# Interface edits to a helical minibinder against Cas2

The starting design was a 77-residue minibinder that laid helices 1 and 4 against the CRISPR-associated endoribonuclease Cas2. All structures and changes in binding described here were predicted, not measured.

Target: MWVLVLFDLPTETAEERKIYSKFRKRIMKDGFSMFQFSIYLRHCASRENADVHIKRVKQILPERGHIGILCITDKQFGDMEIYYGTKKEEPPDIGQQLEMF

Starting design: RPLFDLMDEIFFELYENPRKAGRRAEELAERIAREYSDENARELAALLRRIARRGRATPADLREIMRIFERELRRQQ

Computed backbone of the complex, before any changes:
């Protein structure tokens, strides 16, 4: 399973950027990695494990902004198409985010 | 002051103005090299110098900054 956190938080003021950075750091400490600027991913070994991490994200939601939380299967993640403009890239492997660095 | 706090500021500055990143990236690289000596800091300074020579930040550069940030965050835990 993959848990996706999509967030649109304001960043116009220093206080807003601080709130953004705090939220980002907290989910990254829980094992999420940046996929794109406002899209973070975590691989989870089971649905039950994914539900634990979803619950943790819900406990630390900022007061303002729009946040989406989505759980997808490994097959759905593997079927994702990723492009730089018109050039396609390969998605990360299941263990790649944990093992590469 | 932890390096990952400074990296947040760096990320926002380069993300917001990637085409004007060259001079700022050089200033940041010099600051990091002056204030920090660990391997993550050296790698970040080297990346920022490459951005400065190119004159702009790319999406690949921003992903690499975040990979260094993740390592630094793990190191601080």
């Amino acid at each position: 399973m993959w848990v996706l956190v999509l967030f649109d938080l304001p960043t116009e003021t220093a206080e807003e950027r601080k709130i953004y950075s705090k939220f980002r750091k907290r989910i990254m400490k829980d094992g999420f990695s940046m996929f794109q600027f406002s899209i973070y991913l975590r691989h989870c070994a089971s649905r039950e494990n994914a539900d634990v991490h979803i619950k943790r994200v819900k406990q630390i939601l900022p007061e303002r902004g729009h946040i989406g939380i989505l759980c997808i299967t490994d097959k759905q993640f593997g079927d994702m198409e990723i492009y730089y403009g018109t050039k396609k890239e390969e998605p990360p492997d299941i263990g790649q985010q944990l093992e590469m660095f | 002051r932890p390096l990952f706090d400074l990296m947040d500021e760096i990320f926002f500055e380069l993300y917001e103005n990637p085409r004007k990143a060259g001079r700022r990236a050089e200033e940041l690289a010099e600051r990091i090299a002056r204030e920090y000596s660990d391997e993550n800091a050296r790698e970040l300074a080297a990346l920022l110098r490459r951005i400065a020579r190119r004159g702009r930040a790319t999406p690949a550069d921003l992903r690499e900054i975040m990979r260094i940030f993740e390592r630094e965050l793990r190191r601080q835990q």

On binder helix 1, D5 and D8 formed salt bridges with target K25 and R24, respectively. Binder F12 lay against target T11, R17 and Y20, while F11 and Y15 met target F37. Helix 4 covered target M28, K29, S33 and M34.

## Step 1: F11M, Y15W, L62K, R71L

With F11M, Y15W, L62K and R71L, the design was expected to be a weaker binder than the start, which remained the incumbent. The variant could not be placed reliably. Replacing both rings beside target F37 may have spoiled their aromatic fit.

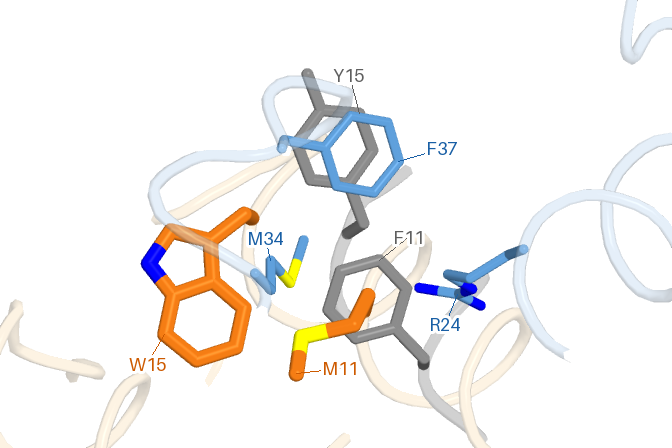
F11M and Y15W near target R24, M34 and F37, with old side chains gray, new ones orange and target residues blue. Here and below, any dashes link polar atoms that lie close in one sampled model; the text goes by what most predictions agree on, which may be fewer bonds.

## Step 2: P59F

P59F was expected to give a stronger binder and was carried forward. The proline in helix 4 had made no consistent contact, whereas phenylalanine reached target M34, Q36 and F37, probably burying more nonpolar surface.

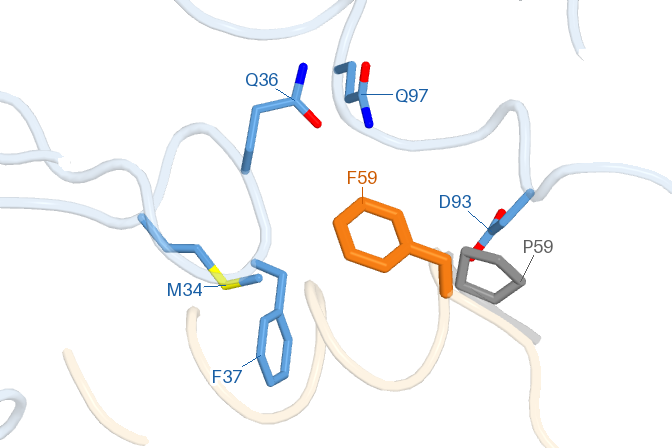
P59F near target M34, Q36 and F37, with the old binder overlaid on the new pose.

## Step 3: F12A, F59D, A60G, R67E

A much weaker binder was expected from F12A, F59D, A60G and R67E, so they were dropped. No dependable pose emerged. Losing the rings that faced target Y20 and F37 plausibly weakened both contact helices' hold.

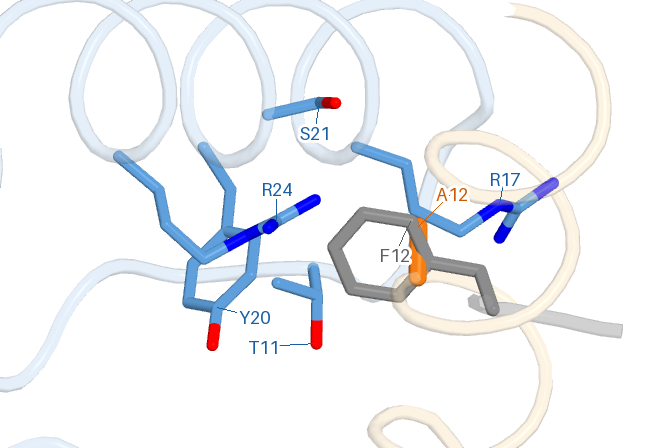
F12A near target T11, R17 and Y20.

## Step 4: F11A, R19Y, R74N, Q77Y

F11A, R19Y, R74N and Q77Y were expected to make a weaker binder, and the incumbent stayed. Alanine only grazed target R24 and F37, where F11 had rested. New contacts, including binder Y77 against target K29, apparently did not compensate.

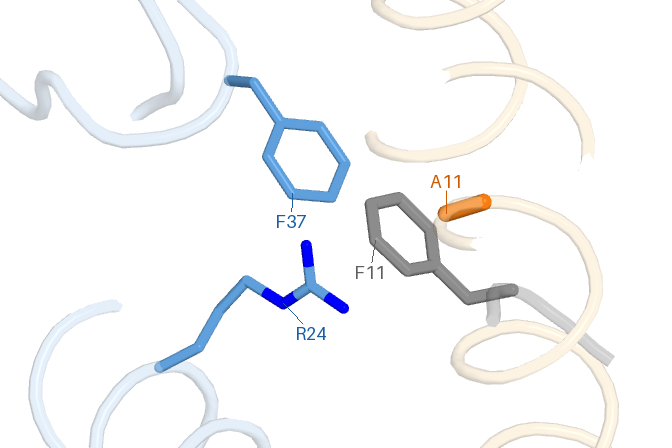
F11A beside target R24 and F37.

## Step 5: F12N, E16K, T58S, E64W

The variant with F12N, E16K, T58S and E64W was expected to be a far weaker binder and was discarded. Its placement was uncertain. Small, polar asparagine was probably a poor substitute for the ring against target T11, R17 and Y20.

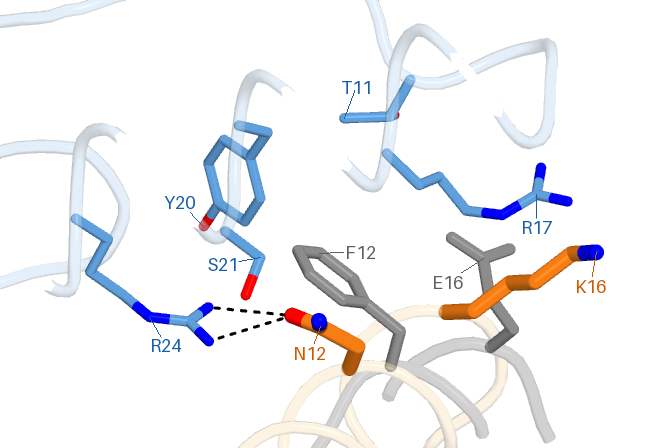
F12N and E16K near target T11, R17 and Y20.

## Step 6: R1M, F4D, E16R, F69L

Together, R1M, F4D, E16R and F69L were expected to yield a weaker binder and were not kept. The binder adopted a different pose, with D4 salt-bridging target R24 and R16 hydrogen-bonding to target T11. These polar gains may not have repaid the lost packing of F4 and F69 around target K25 and M28.

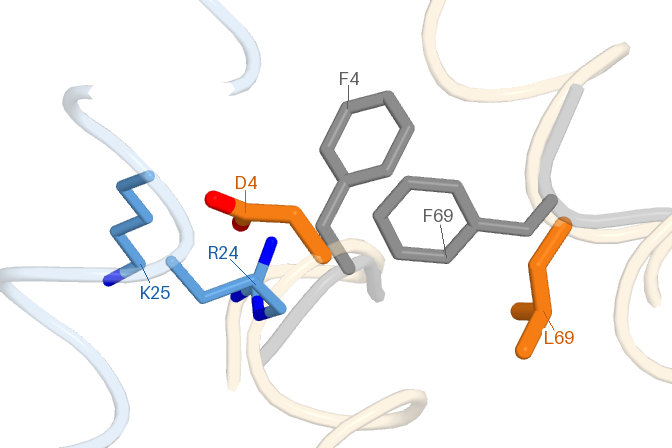
F4D and F69L near target R24 and K25, with the old binder overlaid on the new pose.

## Step 7: F4L, F12Q, F59E, M66D

F4L, F12Q, F59E and M66D left the design expected to be a much weaker binder, so the incumbent held. Its pose was unresolved. Besides removing interface rings, the edits replaced the methionine against target R24, M28 and M34 with a charge that was probably costly to bury.

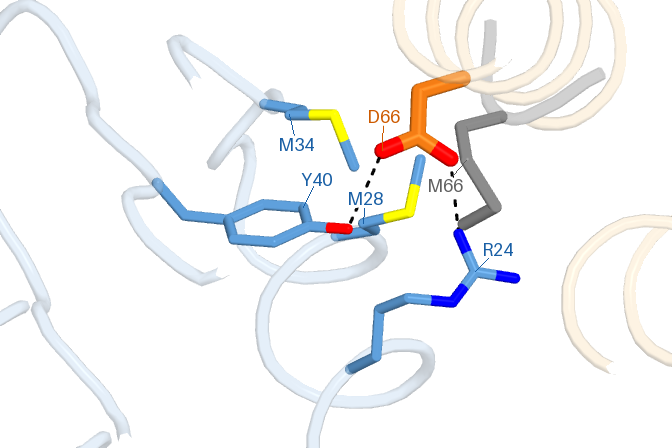
M66D near target R24, M28, M34 and Y40.

## Step 8: F12L, R19M, R63M, E64H

A far weaker binder was expected with F12L, R19M, R63M and E64H, which were set aside. No reliable pose was found. Leucine preserved the hydrophobicity of F12, hinting that the site by target Y20 also needed ring size or shape, although the accompanying edits clouded that inference.

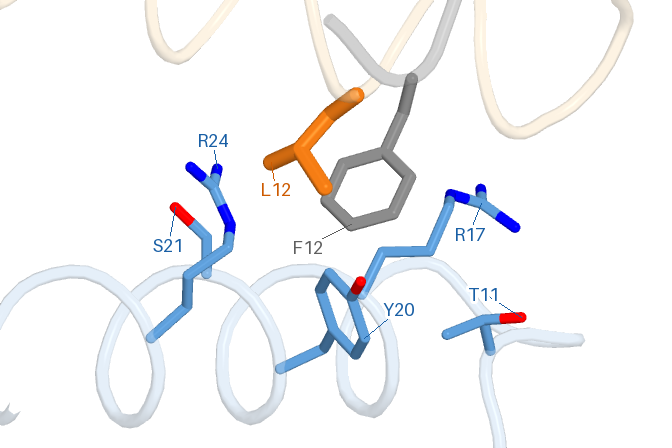
F12L near target T11, R17 and Y20.

## Step 9: R63E

R63E alone was expected to produce a weaker binder and was not adopted. The arginine in helix 4 had leaned on target M34. Shorter, oppositely charged glutamate may have lost that contact, but its placement was too uncertain to tell.

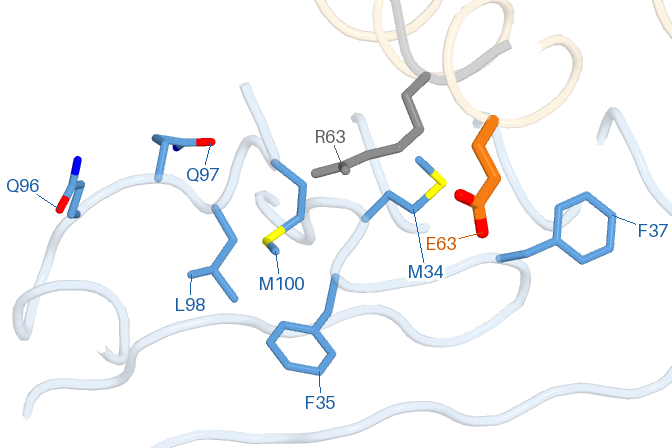
R63E near target M34, F35 and F37.

## Step 10: F4Y, R63E, M66V, F69L

With F4Y, R63E, M66V and F69L, the design was expected to be a much stronger binder and became the incumbent. In a shifted pose, E63 met target M34 and F37 and hydrogen-bonded to the F37 backbone. Y4 stayed against target K25, V66 kept target R24 and M34 but left M28, and L69 merely brushed target R24.

Because R63E had been unfavorable alone, its effect appeared to depend on context. Smaller side chains at 66 and 69 may have let helix 4 settle where glutamate could reach the backbone, though no single edit could be credited.

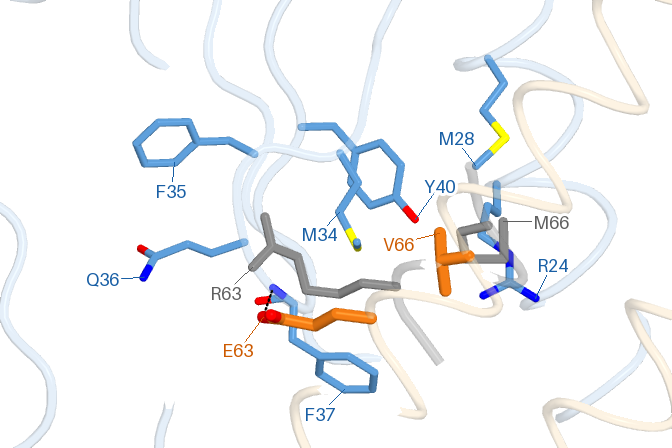
R63E and M66V near target R24, M34 and F37.

## Step 11: Y4D, E63R, V66M, L69F

Y4D, E63R, V66M and L69F were expected to give a much weaker binder and were rejected. The reversions restored contacts with target M28 but removed the hydrogen bond to the target F37 backbone. D4 traded ring packing for a salt bridge with target K25, so its effect could not be separated from theirs.

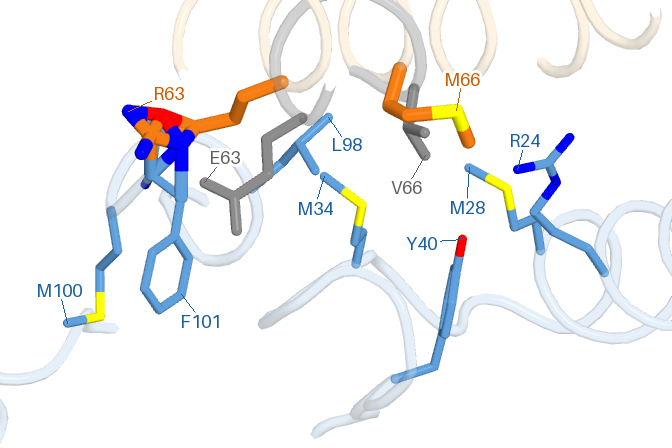
E63R and V66M near target R24, M28, M34 and F101.

## Step 12: M7A, R71K

A stronger binder was expected from M7A and R71K, and both joined the incumbent. Neither position, in helices 1 and 4 respectively, consistently touched the target before or after. Elsewhere, binder L62 gained contact with target F37 and V66 with target Y40, while R74 lost a hydrogen bond to the target F32 backbone. Subtle repacking was possible, but the contacts offered no direct explanation.

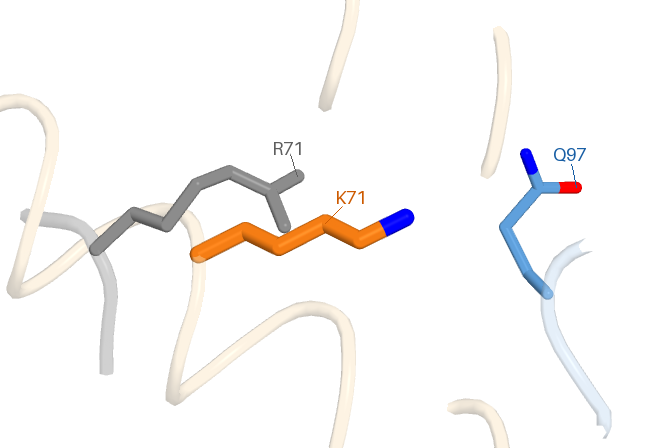
R71K with target Q97.

## Step 13: R50E, I65A, V66D, R67E

The combination of R50E, I65A, V66D and R67E was expected to be a far weaker binder and was dropped. It could not be positioned with confidence. V66 had nestled against target R24, M34 and Y40, and R67 had hydrogen-bonded to the M34 backbone. Acidic replacements probably suited neither role.

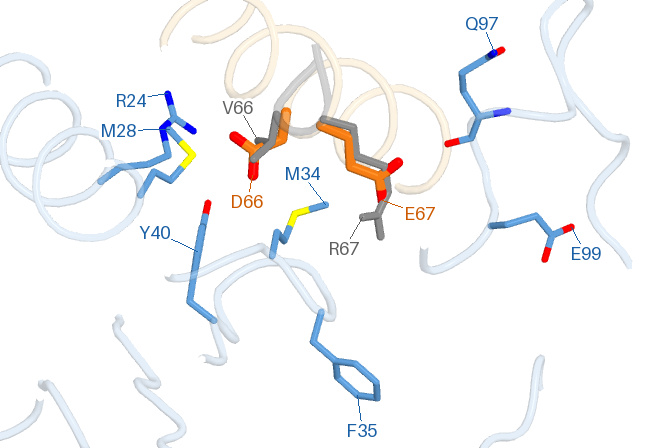
V66D and R67E near target R24, M34 and Y40, with the variant overlaid on the earlier pose.

## Step 14: E70L

E70L was expected to make a weaker binder, so glutamate stayed in helix 4. Leucine retained contact with target M28 and S33 and added M100, but could not hydrogen-bond to the target M34 backbone. That bond appeared to outweigh the extra nonpolar contact.

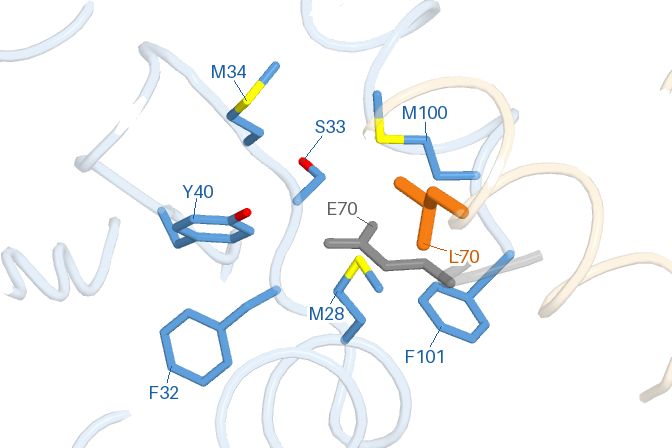
E70L near target M28, S33, M34 and M100.

## Step 15: E64I, L73A

With E64I and L73A, a much weaker binder was expected, and neither was kept. L73 had spanned target K25, M28 and K29, whereas alanine reached only M28. Position 64 lost target Q97, and binder E63 lost its bond to the target backbone, suggesting loosening along helix 4.

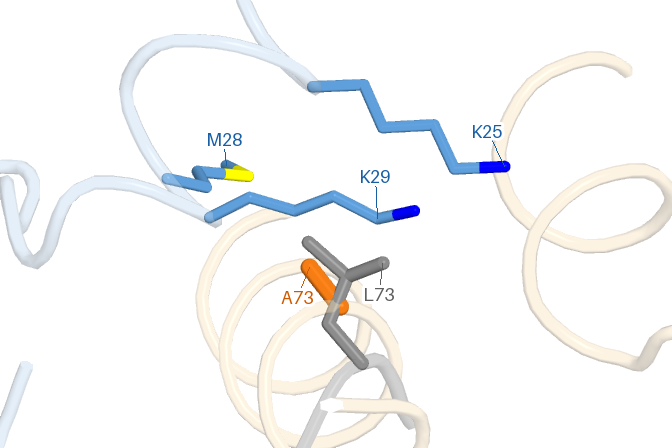
L73A beside target K25, M28 and K29.

## Step 16: D8S, F11V

D8S and F11V were expected to yield a far weaker binder, leaving the incumbent unchanged. Serine hydrogen-bonded to target S21 and R24 but lacked the charge for the R24 salt bridge. Valine kept target F37 but lost Y20 and R24. The pose shifted, and new hydrogen bonds from binder Y4 apparently could not offset these losses.

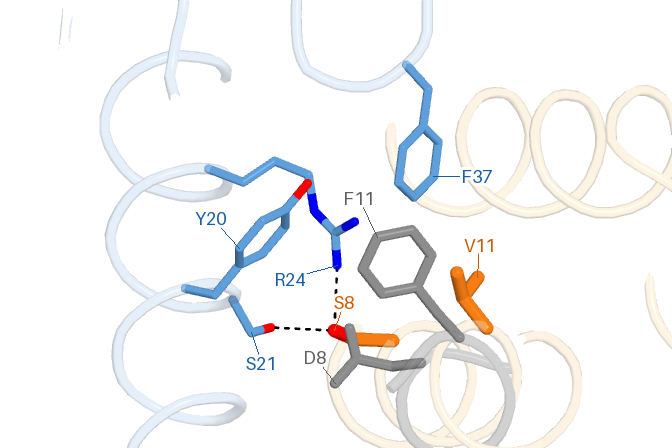
D8S and F11V near target Y20, S21, R24 and F37.

## Final design: F4Y, M7A, P59F, R63E, M66V, F69L, R71K

The best design came from step 12. It had a confidently modelled interface and was expected to be a much stronger binder than the start.

Final sequence: RPLYDLADEIFFELYENPRKAGRRAEELAERIAREYSDENARELAALLRRIARRGRATFADLEEIVRILEKELRRQQ

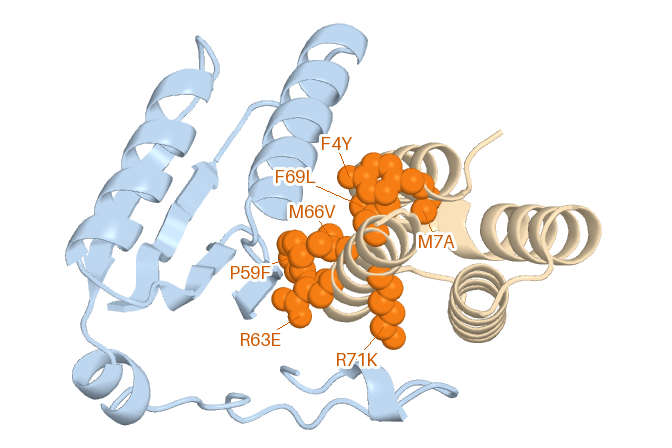
The final complex, with the target pale blue, the binder pale orange and side chains differing from the start as orange spheres.

## What the predictions favored

On binder helix 1, the predictions favored aromatic rings at 4, 11 and 12, against target K25, F37 and Y20 respectively, and an acid at 8 paired with target R24. On helix 4, they favored phenylalanine at 59 beside target F37, a compact nonpolar residue at 66, and leucine at 73 over target M28. Binder E63, R67 and E70 supplied hydrogen bonds to the target backbone at F37 and M34, though E63 was favored only in combination with the edits at 4, 66 and 69.

The predictions argued against replacing binder F11 or F12, shortening L73, making 70 nonpolar, or placing acids at 4, 59, 66 or 67. Only positions 59, 63 and 70 were edited alone, so the other preferences remained inferences from combined edits.